# Editing a minibinder against a CopG family regulator

The target is a CopG family transcriptional regulator from the Terrabacteria group.

Target sequence: MAVPTSVRLSDELNEKLTLWTNSHNISKSEFIVQVLAEKLEDLYDIQEADLAMQDWLDNGQVTYSHDDMMKRYG

Starting binder sequence: SVHLTPAEYRLLLRGLFREARRLARSPDPEERAIAEFIERVFREHGSGDPGVAIFLAYVLYEAVESGRVRPPDDPDDPVWRSIIEVGREAAAAR

The predicted pose of the binder on its target:
Amino acid sequence: MAVPTSVRLSDELNEKLTLWTNSHNISKSEFIVQVLAEKLEDLYDIQEADLAMQDWLDNGQVTYSHDDMMKRYG
Amino acid sequence: SVHLTPAEYRLLLRGLFREARRLARSPDPEERAIAEFIERVFREHGSGDPGVAIFLAYVLYEAVESGRVRPPDDPDDPVWRSIIEVGREAAAAR
């Protein structure tokens, strides 16, 4: 069960949000949730990519060739 | 062979994680199967290997070309374009 989180928007931001969501058949709540979810997922993907690269560097940069992968799975 | 700078490789990994998640949520069982394959390859060989990432870009490129996978809503998104361009290069090198 989600606990509500509140934000206070400036009048200018709220006006832009209202105009956009009214013209695009989406509620303010739906738009906010969608945008936050997309942004947070993107930030965590970036972090995971950085960690994966660091792990590869730490483990001697062993690299499969494209041909190796094709033989294994192709 | 396909050559990637560190920045290009980071962008490719980010894109593969995002696309695997998108396909895993798809109502289309063929798209879900591609996501499961991507996840299995990462699990078996580690997500940090550039050769693995290039291979998975190739798999996605071929799946799009054959109509098994729909591209995302914004096909000009640079994250998506990174995957498709790497996959196309890998396919051409065969």
């Amino acid at each position: 069960m989600a606990v509500p989180t509140s934000v206070r928007l400036s009048d200018e931001l709220n006006e832009k949000l209202t105009l956009w969501t009214n013209s695009h058949n989406i509620s303010k709540s739906e738009f906010i949730v969608q945008v936050l979810a997309e942004k947070l997922e993107d930030l965590y993907d970036i972090q995971e990519a950085d960690l994966a690269m660091q792990d590869w560097l730490d483990n001697g940069q062993v690299t499969y060739s494209h041909d190796d992968m094709m033989k294994r799975y192709g | 062979s396909v050559h990637l700078t560190p920045a290009e490789y980071r962008l490719l990994l980010r894109g593969l994680f995002r696309e695997a998640r998108r396909l895993a949520r798809s109502p289309d069982p063929e798209e879900r199967a591609i996501a499961e394959f991507i996840e299995r390859v990462f699990r078996e060989h580690g997500s940090g290997d550039p050769g693995v990432a290039i291979f998975l870009a190739y798999v996605l490129y071929e799946a799009v070309e054959s109509g098994r996978v729909r591209p995302p809503d914004d096909p000009d998104d640079p994250v998506w374009r990174s995957i498709i361009e790497v996959g196309r290069e890998a396919a051409a090198a065969r």

Nothing here comes from an experiment: all structures and effects on binding are computed predictions.

## The binder's first two helices

Is the F17W mutant expected to keep, gain or lose binding relative to the starting design, our reference? It is likely to lose binding, and the edit is dropped. In the binder's first helix, Phe17 lies against the target's Asp45, Glu48 and Ala49. Tryptophan meets the same residues, so the contacts do not explain the loss, though its larger ring may fit less comfortably.

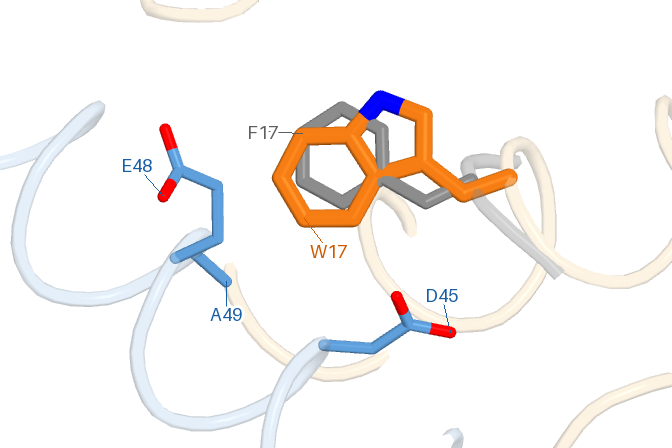
F17W beside target Asp45, Glu48 and Ala49, with the old side chain gray, the new one orange and target residues blue. Each close-up shows one of several predicted models, with close polar atoms joined by dashes; the discussion ignores those that don't recur across predictions.

Consider F17H, R40I and I54L together. Do they raise, lower or preserve predicted binding? They lower it sharply, and the reference stands. The edits replace the binder's Phe17, its second-helix Arg40, which rests on target Tyr73, and its third-helix Ile54, which has no steady target partner. The mutant cannot be placed reliably on the target, and no single edit can be blamed.

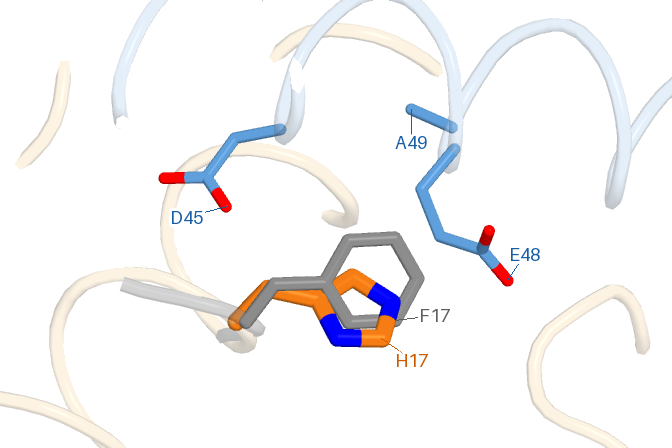
F17H with target Asp45, Glu48 and Ala49.

Would you call P6A a gain or a loss for predicted binding? Seemingly neither, so it is not kept. Pro6, early in the binder's first helix, only grazes target Met53, as does alanine. Both are probably too short to bury much surface there.

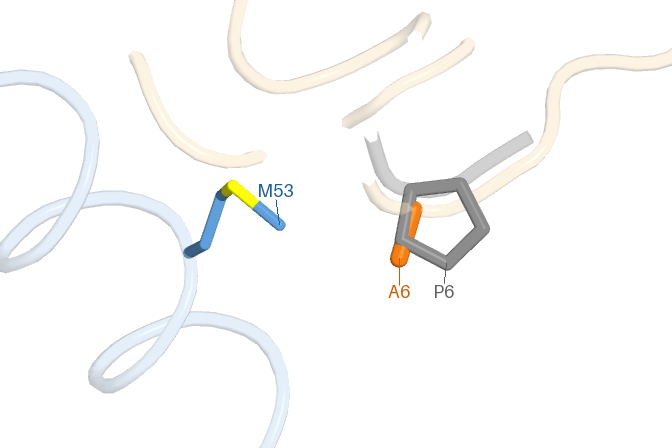
P6A with target Met53.

Is binding predicted to be lost with E44Y? No, it is preserved, and the reference stays. Glu44 in the binder's second helix hydrogen-bonds to target Tyr73, which the new tyrosine merely brushes. Binder His45 also loses its hydrogen bond to target Arg72, while binder Val52 gains contact with target Tyr64, perhaps in compensation.

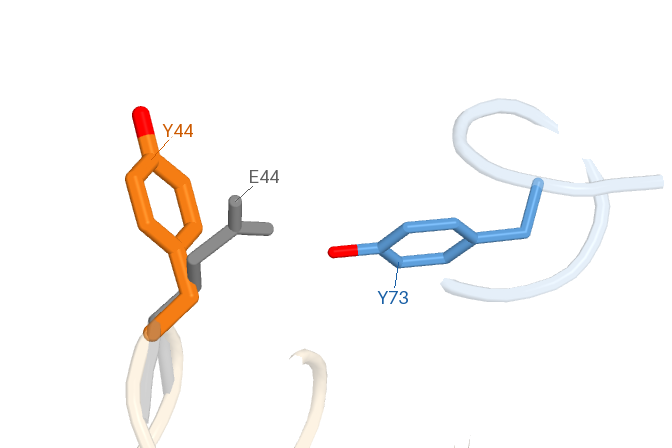
E44Y with target Tyr73.

Weaker or stronger in prediction: the binder with R14V? Neither, and the edit is set aside. Arg14 in the binder's first helix forms a salt bridge with target Asp42 and leans on Ile46. Valine gives up the bridge but sits against target Asp45 and Ile46, suggesting that compact packing can stand in for this charge pair.

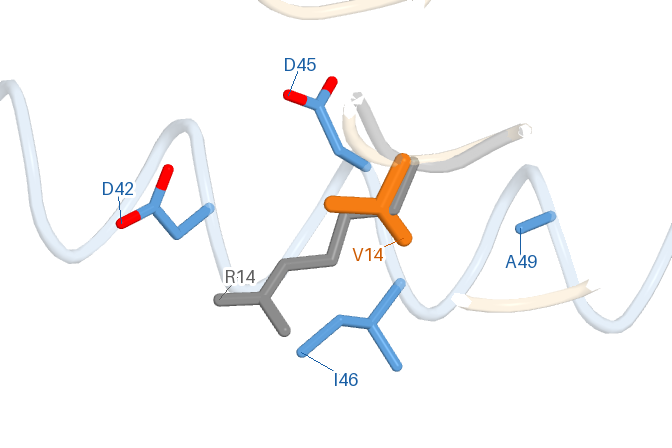
R14V with target Asp42, Asp45, Ile46 and Ala49.

## Around the target's Met53 and Trp56

Should we expect the P6M mutant to keep, gain or lose binding? It is likely to gain binding, and it becomes the reference. Where proline hardly reaches target Met53, methionine settles against Met53, Trp56 and Leu57. A long, flexible, nonpolar side chain plausibly shields this hydrophobic patch from water.

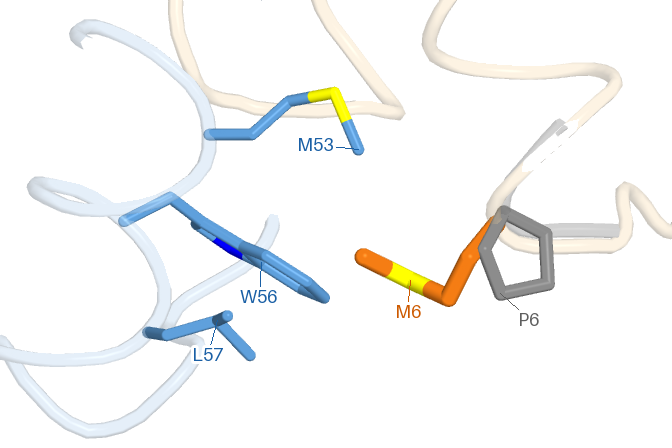
P6M with target Met53, Trp56 and Leu57.

Consider M6R. Does it raise, lower or preserve modelled binding? It lowers it, so the binder keeps Met6. Arginine still touches target Met53 but lets go of Trp56 and Leu57. Length alone appears insufficient, probably because a charged tip is poorly suited to this oily surface.

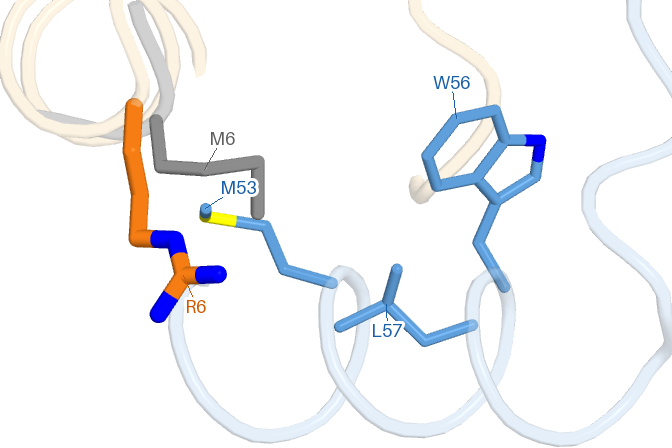
M6R with target Met53, Trp56 and Leu57.

Is the combination of R10Q, R21Y and E44Y a gain or a loss for predicted binding, in your view? Seemingly a large loss, and it is discarded. In the reference's first helix, Arg10 pairs with target Asp50, and Arg21 with target Glu41 and Asp45. The mutant has no dependable bound arrangement. Since E44Y alone is neutral in the starting design, suspicion falls on removing positive charges that face an acidic helix, though neither arginine is tested separately.

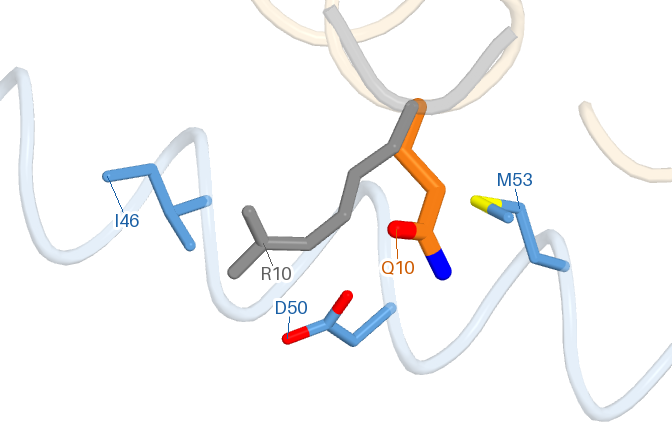
R10Q, laid onto the earlier design's pose, with target Ile46, Asp50 and Met53.

## The target's acidic helix and Tyr64–Tyr73 segment

Is computed binding lost with Y9L, H45E and P50Y? No, it is preserved, and the reference is unchanged. Binder His45, in the second helix, lies against target Tyr64, Arg72 and Tyr73, hydrogen-bonding to Arg72 and Tyr73. Glutamate instead hydrogen-bonds to the tyrosines and forms a salt bridge with Arg72. Binder Leu9 and Tyr50 retain contact with target Met53 and Trp56 respectively, although binder Met6 slips off Trp56. Gains and losses may cancel.

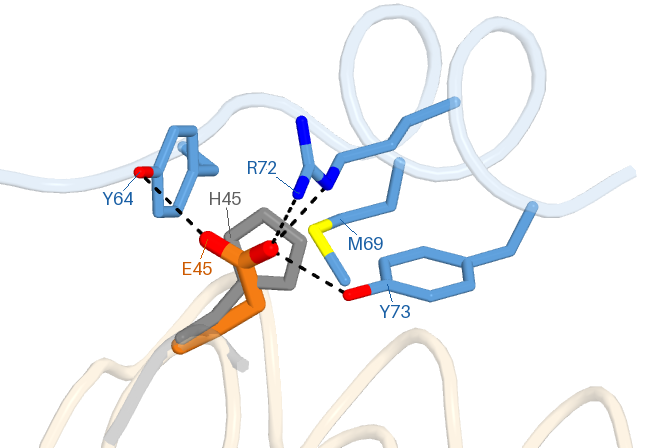
H45E with target Tyr64, Met69, Arg72 and Tyr73.

Weaker or stronger, as modelled: the binder with F17Y, R25K and H45V? Neither, and none is carried forward. Binder Tyr17 keeps phenylalanine's partners, while Lys25 in the first helix only skims target Glu41, with which arginine forms a salt bridge. Binder Val45 retains histidine's packing without its hydrogen bonds, suggesting that those bonds are dispensable in this setting.

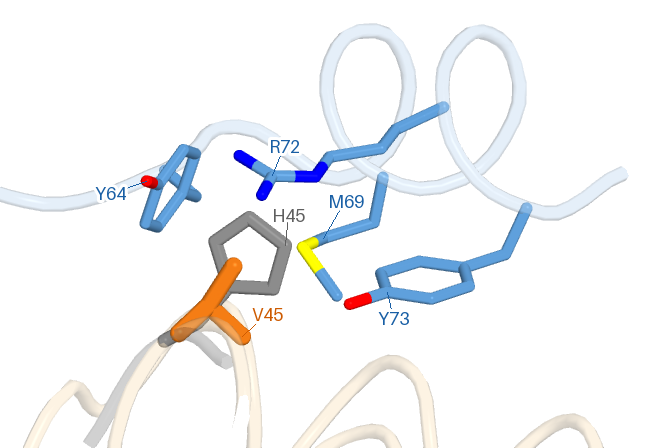
H45V with target Tyr64, Met69, Arg72 and Tyr73.

Would you expect the P50W mutant to keep, gain or lose binding? It is likely to lose binding, so proline stays. Pro50 begins the binder's third helix and rests on target Trp56. Tryptophan does so too, and binder Asp49 adds packing against target Tyr64, so the contacts leave the decline unexplained. As tyrosine is tolerated here alongside other edits, tryptophan's greater bulk is one possible cause.

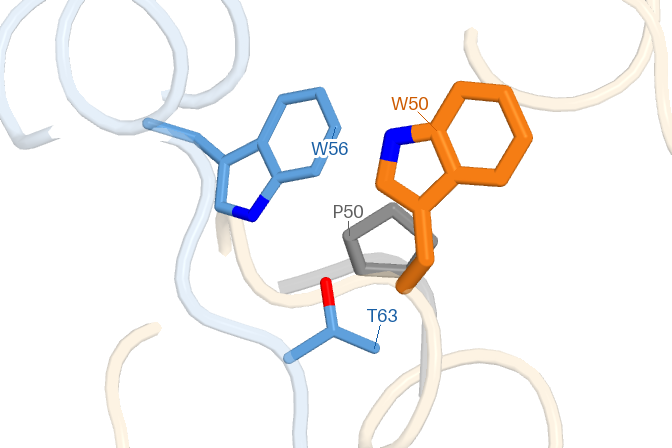
P50W with target Trp56 and Thr63.

Consider L13F. Is it predicted to raise, lower or preserve binding? To lower it, and the edit is dropped. Leu13 in the binder's first helix nestles against target Ala49 and Met53, whereas phenylalanine keeps only Met53. New contacts appear elsewhere, including hydrogen bonds from binder Asp49 and the Gly51 backbone to target Thr63, but they evidently fail to compensate. The rigid ring may not fit the space beside target Ala49.

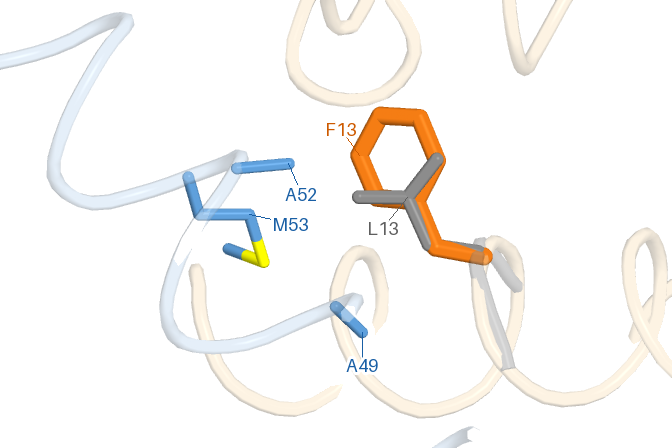
L13F with target Ala49, Ala52 and Met53.

Would you judge R21Q, R25N and P50A together a gain or a loss for computed binding? Seemingly a heavy loss, and the reference stands. Neutral amides replace the binder arginines that pair with the acidic patch at target Glu41 and Asp45, and alanine replaces the proline against target Trp56. No trustworthy complex emerges. Lost charge attraction is a reasonable inference, though P50A may contribute.

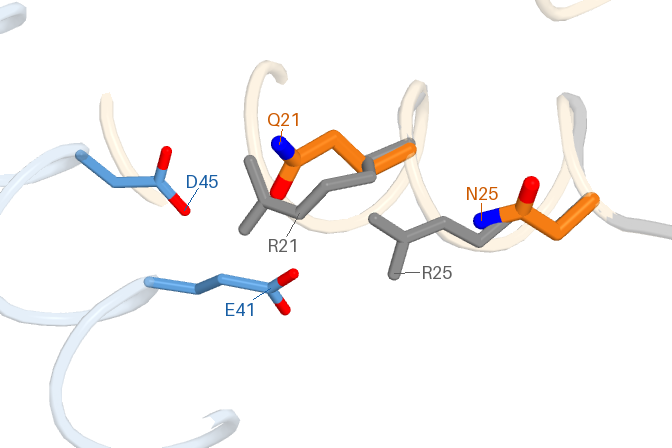
R21Q and R25N, laid onto the earlier design's pose, with target Glu41 and Asp45.

Is binding expected to be lost with H45D? No, it is preserved, and the edit is not adopted. Like histidine, the binder's new aspartate lies against target Tyr64, Arg72 and Tyr73, now with hydrogen bonds to the tyrosines and a salt bridge to Arg72. The cost of stripping water from a charged group may offset what that bridge offers.

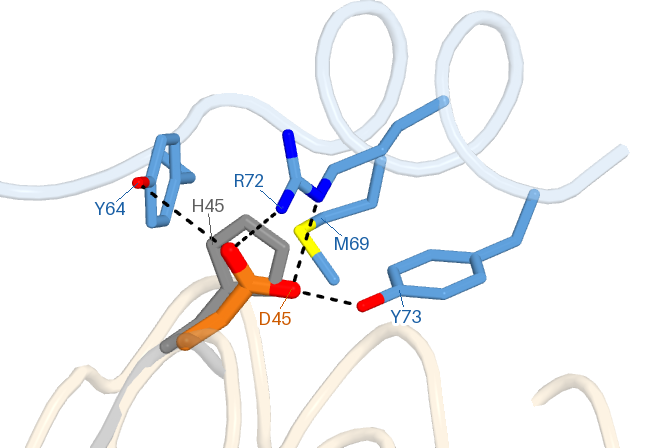
H45D with target Tyr64, Met69, Arg72 and Tyr73.

Weaker or stronger in prediction: the binder with H45M? Stronger, so H45M joins P6M in the reference. Methionine gives up histidine's hydrogen bonds but keeps its packing with target Tyr64, Arg72 and Tyr73, and also reaches Met69. A pliable nonpolar chain seems to fill this largely aromatic and hydrophobic site better than the shorter or more polar alternatives.

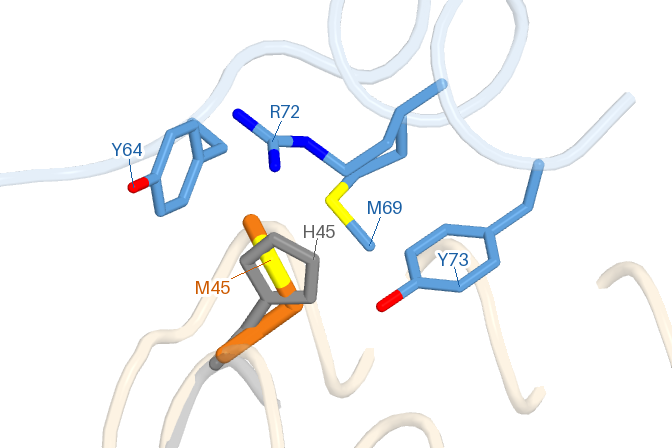
H45M with target Tyr64, Met69, Arg72 and Tyr73.

## The binder's loops and neighbouring helices

Is the mutant with R21F, S47F and A90F expected to keep, gain or lose binding? It is likely to lose a great deal, and it is discarded. R21F removes the salt bridges to target Glu41 and Asp45. Binder Ser47, in a loop, and Ala90, in the fourth helix, make only glancing contact with target Ala52 and His66 respectively. The mutant's placement is uncertain, as with every combination that removes binder Arg21, but the added bulk could also be responsible.

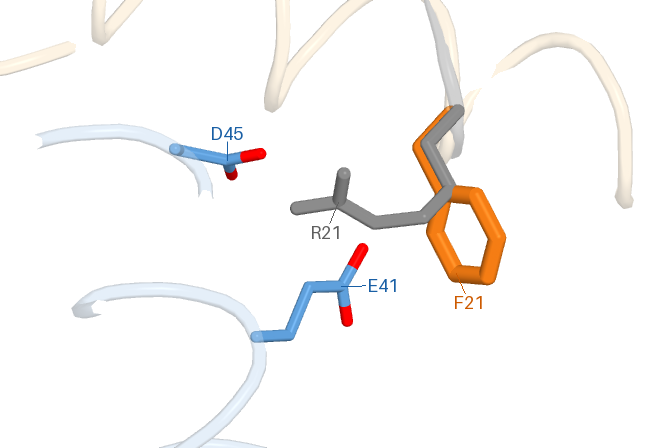
R21F with target Glu41 and Asp45.

Consider H3Y, T5S and M45Y. Do they raise, lower or preserve predicted binding? They lower it, and the reference holds. Binder loop positions 3 and 5 have no lasting target contact before or after. Binder Tyr45 keeps methionine's partners and adds a hydrogen bond to target Arg72, but binder Tyr9 parts from target Trp56, and binder Pro50 from target Thr63. The stiff ring may shift how the binder sits, although its effect is not isolated.

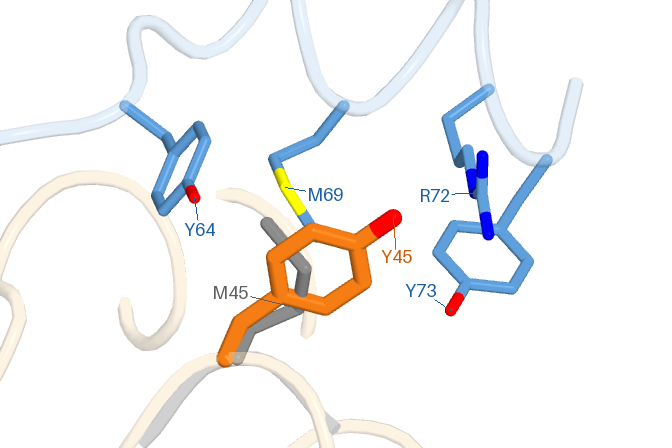
M45Y with target Tyr64, Met69, Arg72 and Tyr73.

Do Y9T, R14I and R94Q amount to a gain or a loss for modelled binding? Seemingly a gain, and all three enter the reference. Binder Thr9 keeps target Met53 but releases Trp56. Binder Ile14 lies against target Asp45 and Ile46, while binder Arg18 takes over the salt bridge to target Asp42. At the binder's tail, Gln94 trades arginine's contact with target Met70 for packing and a hydrogen bond with His66. Binder Asp49 also gains target Trp56 as binder Pro50 leaves target Thr63. The credit belongs to the set.

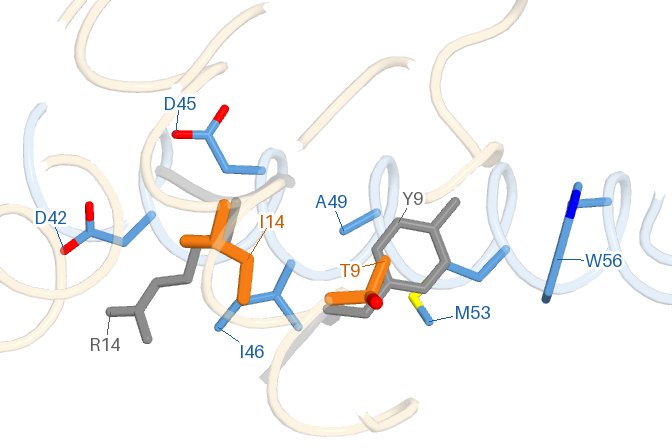
R14I and Y9T with target Asp42, Asp45, Ile46, Ala49, Met53 and Trp56.

## The whole interface

The best design carries P6M, Y9T, R14I, H45M and R94Q. It is predicted to bind far better than the starting design, and its interface is modelled with confidence.

Final binder sequence: SVHLTMAETRLLLIGLFREARRLARSPDPEERAIAEFIERVFREMGSGDPGVAIFLAYVLYEAVESGRVRPPDDPDDPVWRSIIEVGREAAAAQ

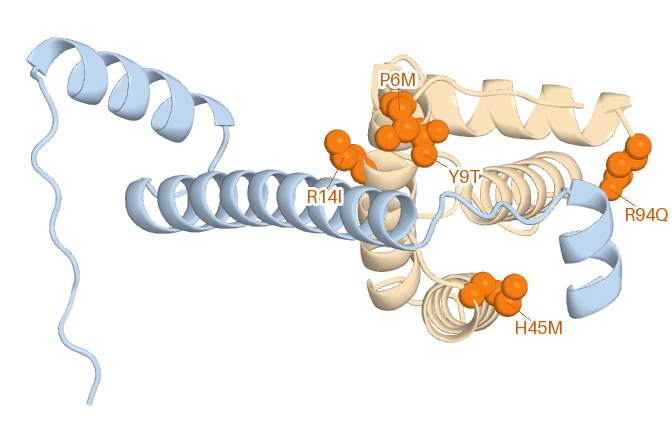
The final complex, with the target pale blue, the binder pale orange and side chains that differ from the start as orange spheres.

The predictions favor flexible nonpolar side chains at two sites: methionine at binder position 6, against target Met53, Trp56 and Leu57, and methionine at position 45, among target Tyr64, Met69, Arg72 and Tyr73. Arginine at 6 is disfavored, and acids at 45 show no advantage over histidine.

Along the target's acidic helix, they favor keeping binder Arg10 opposite Asp50 and especially binder Arg21 opposite Glu41 and Asp45, though this evidence comes from combined edits. Binder position 14 can take a branched hydrophobic residue, with Ile14, Thr9 and Gln94 favored as a group.

They also favor retaining the binder's Leu13, Phe17 and Pro50. The changes to avoid are phenylalanine at 13, tryptophan at 17 or 50, and stripping away the positive charge that faces target Glu41 and Asp45.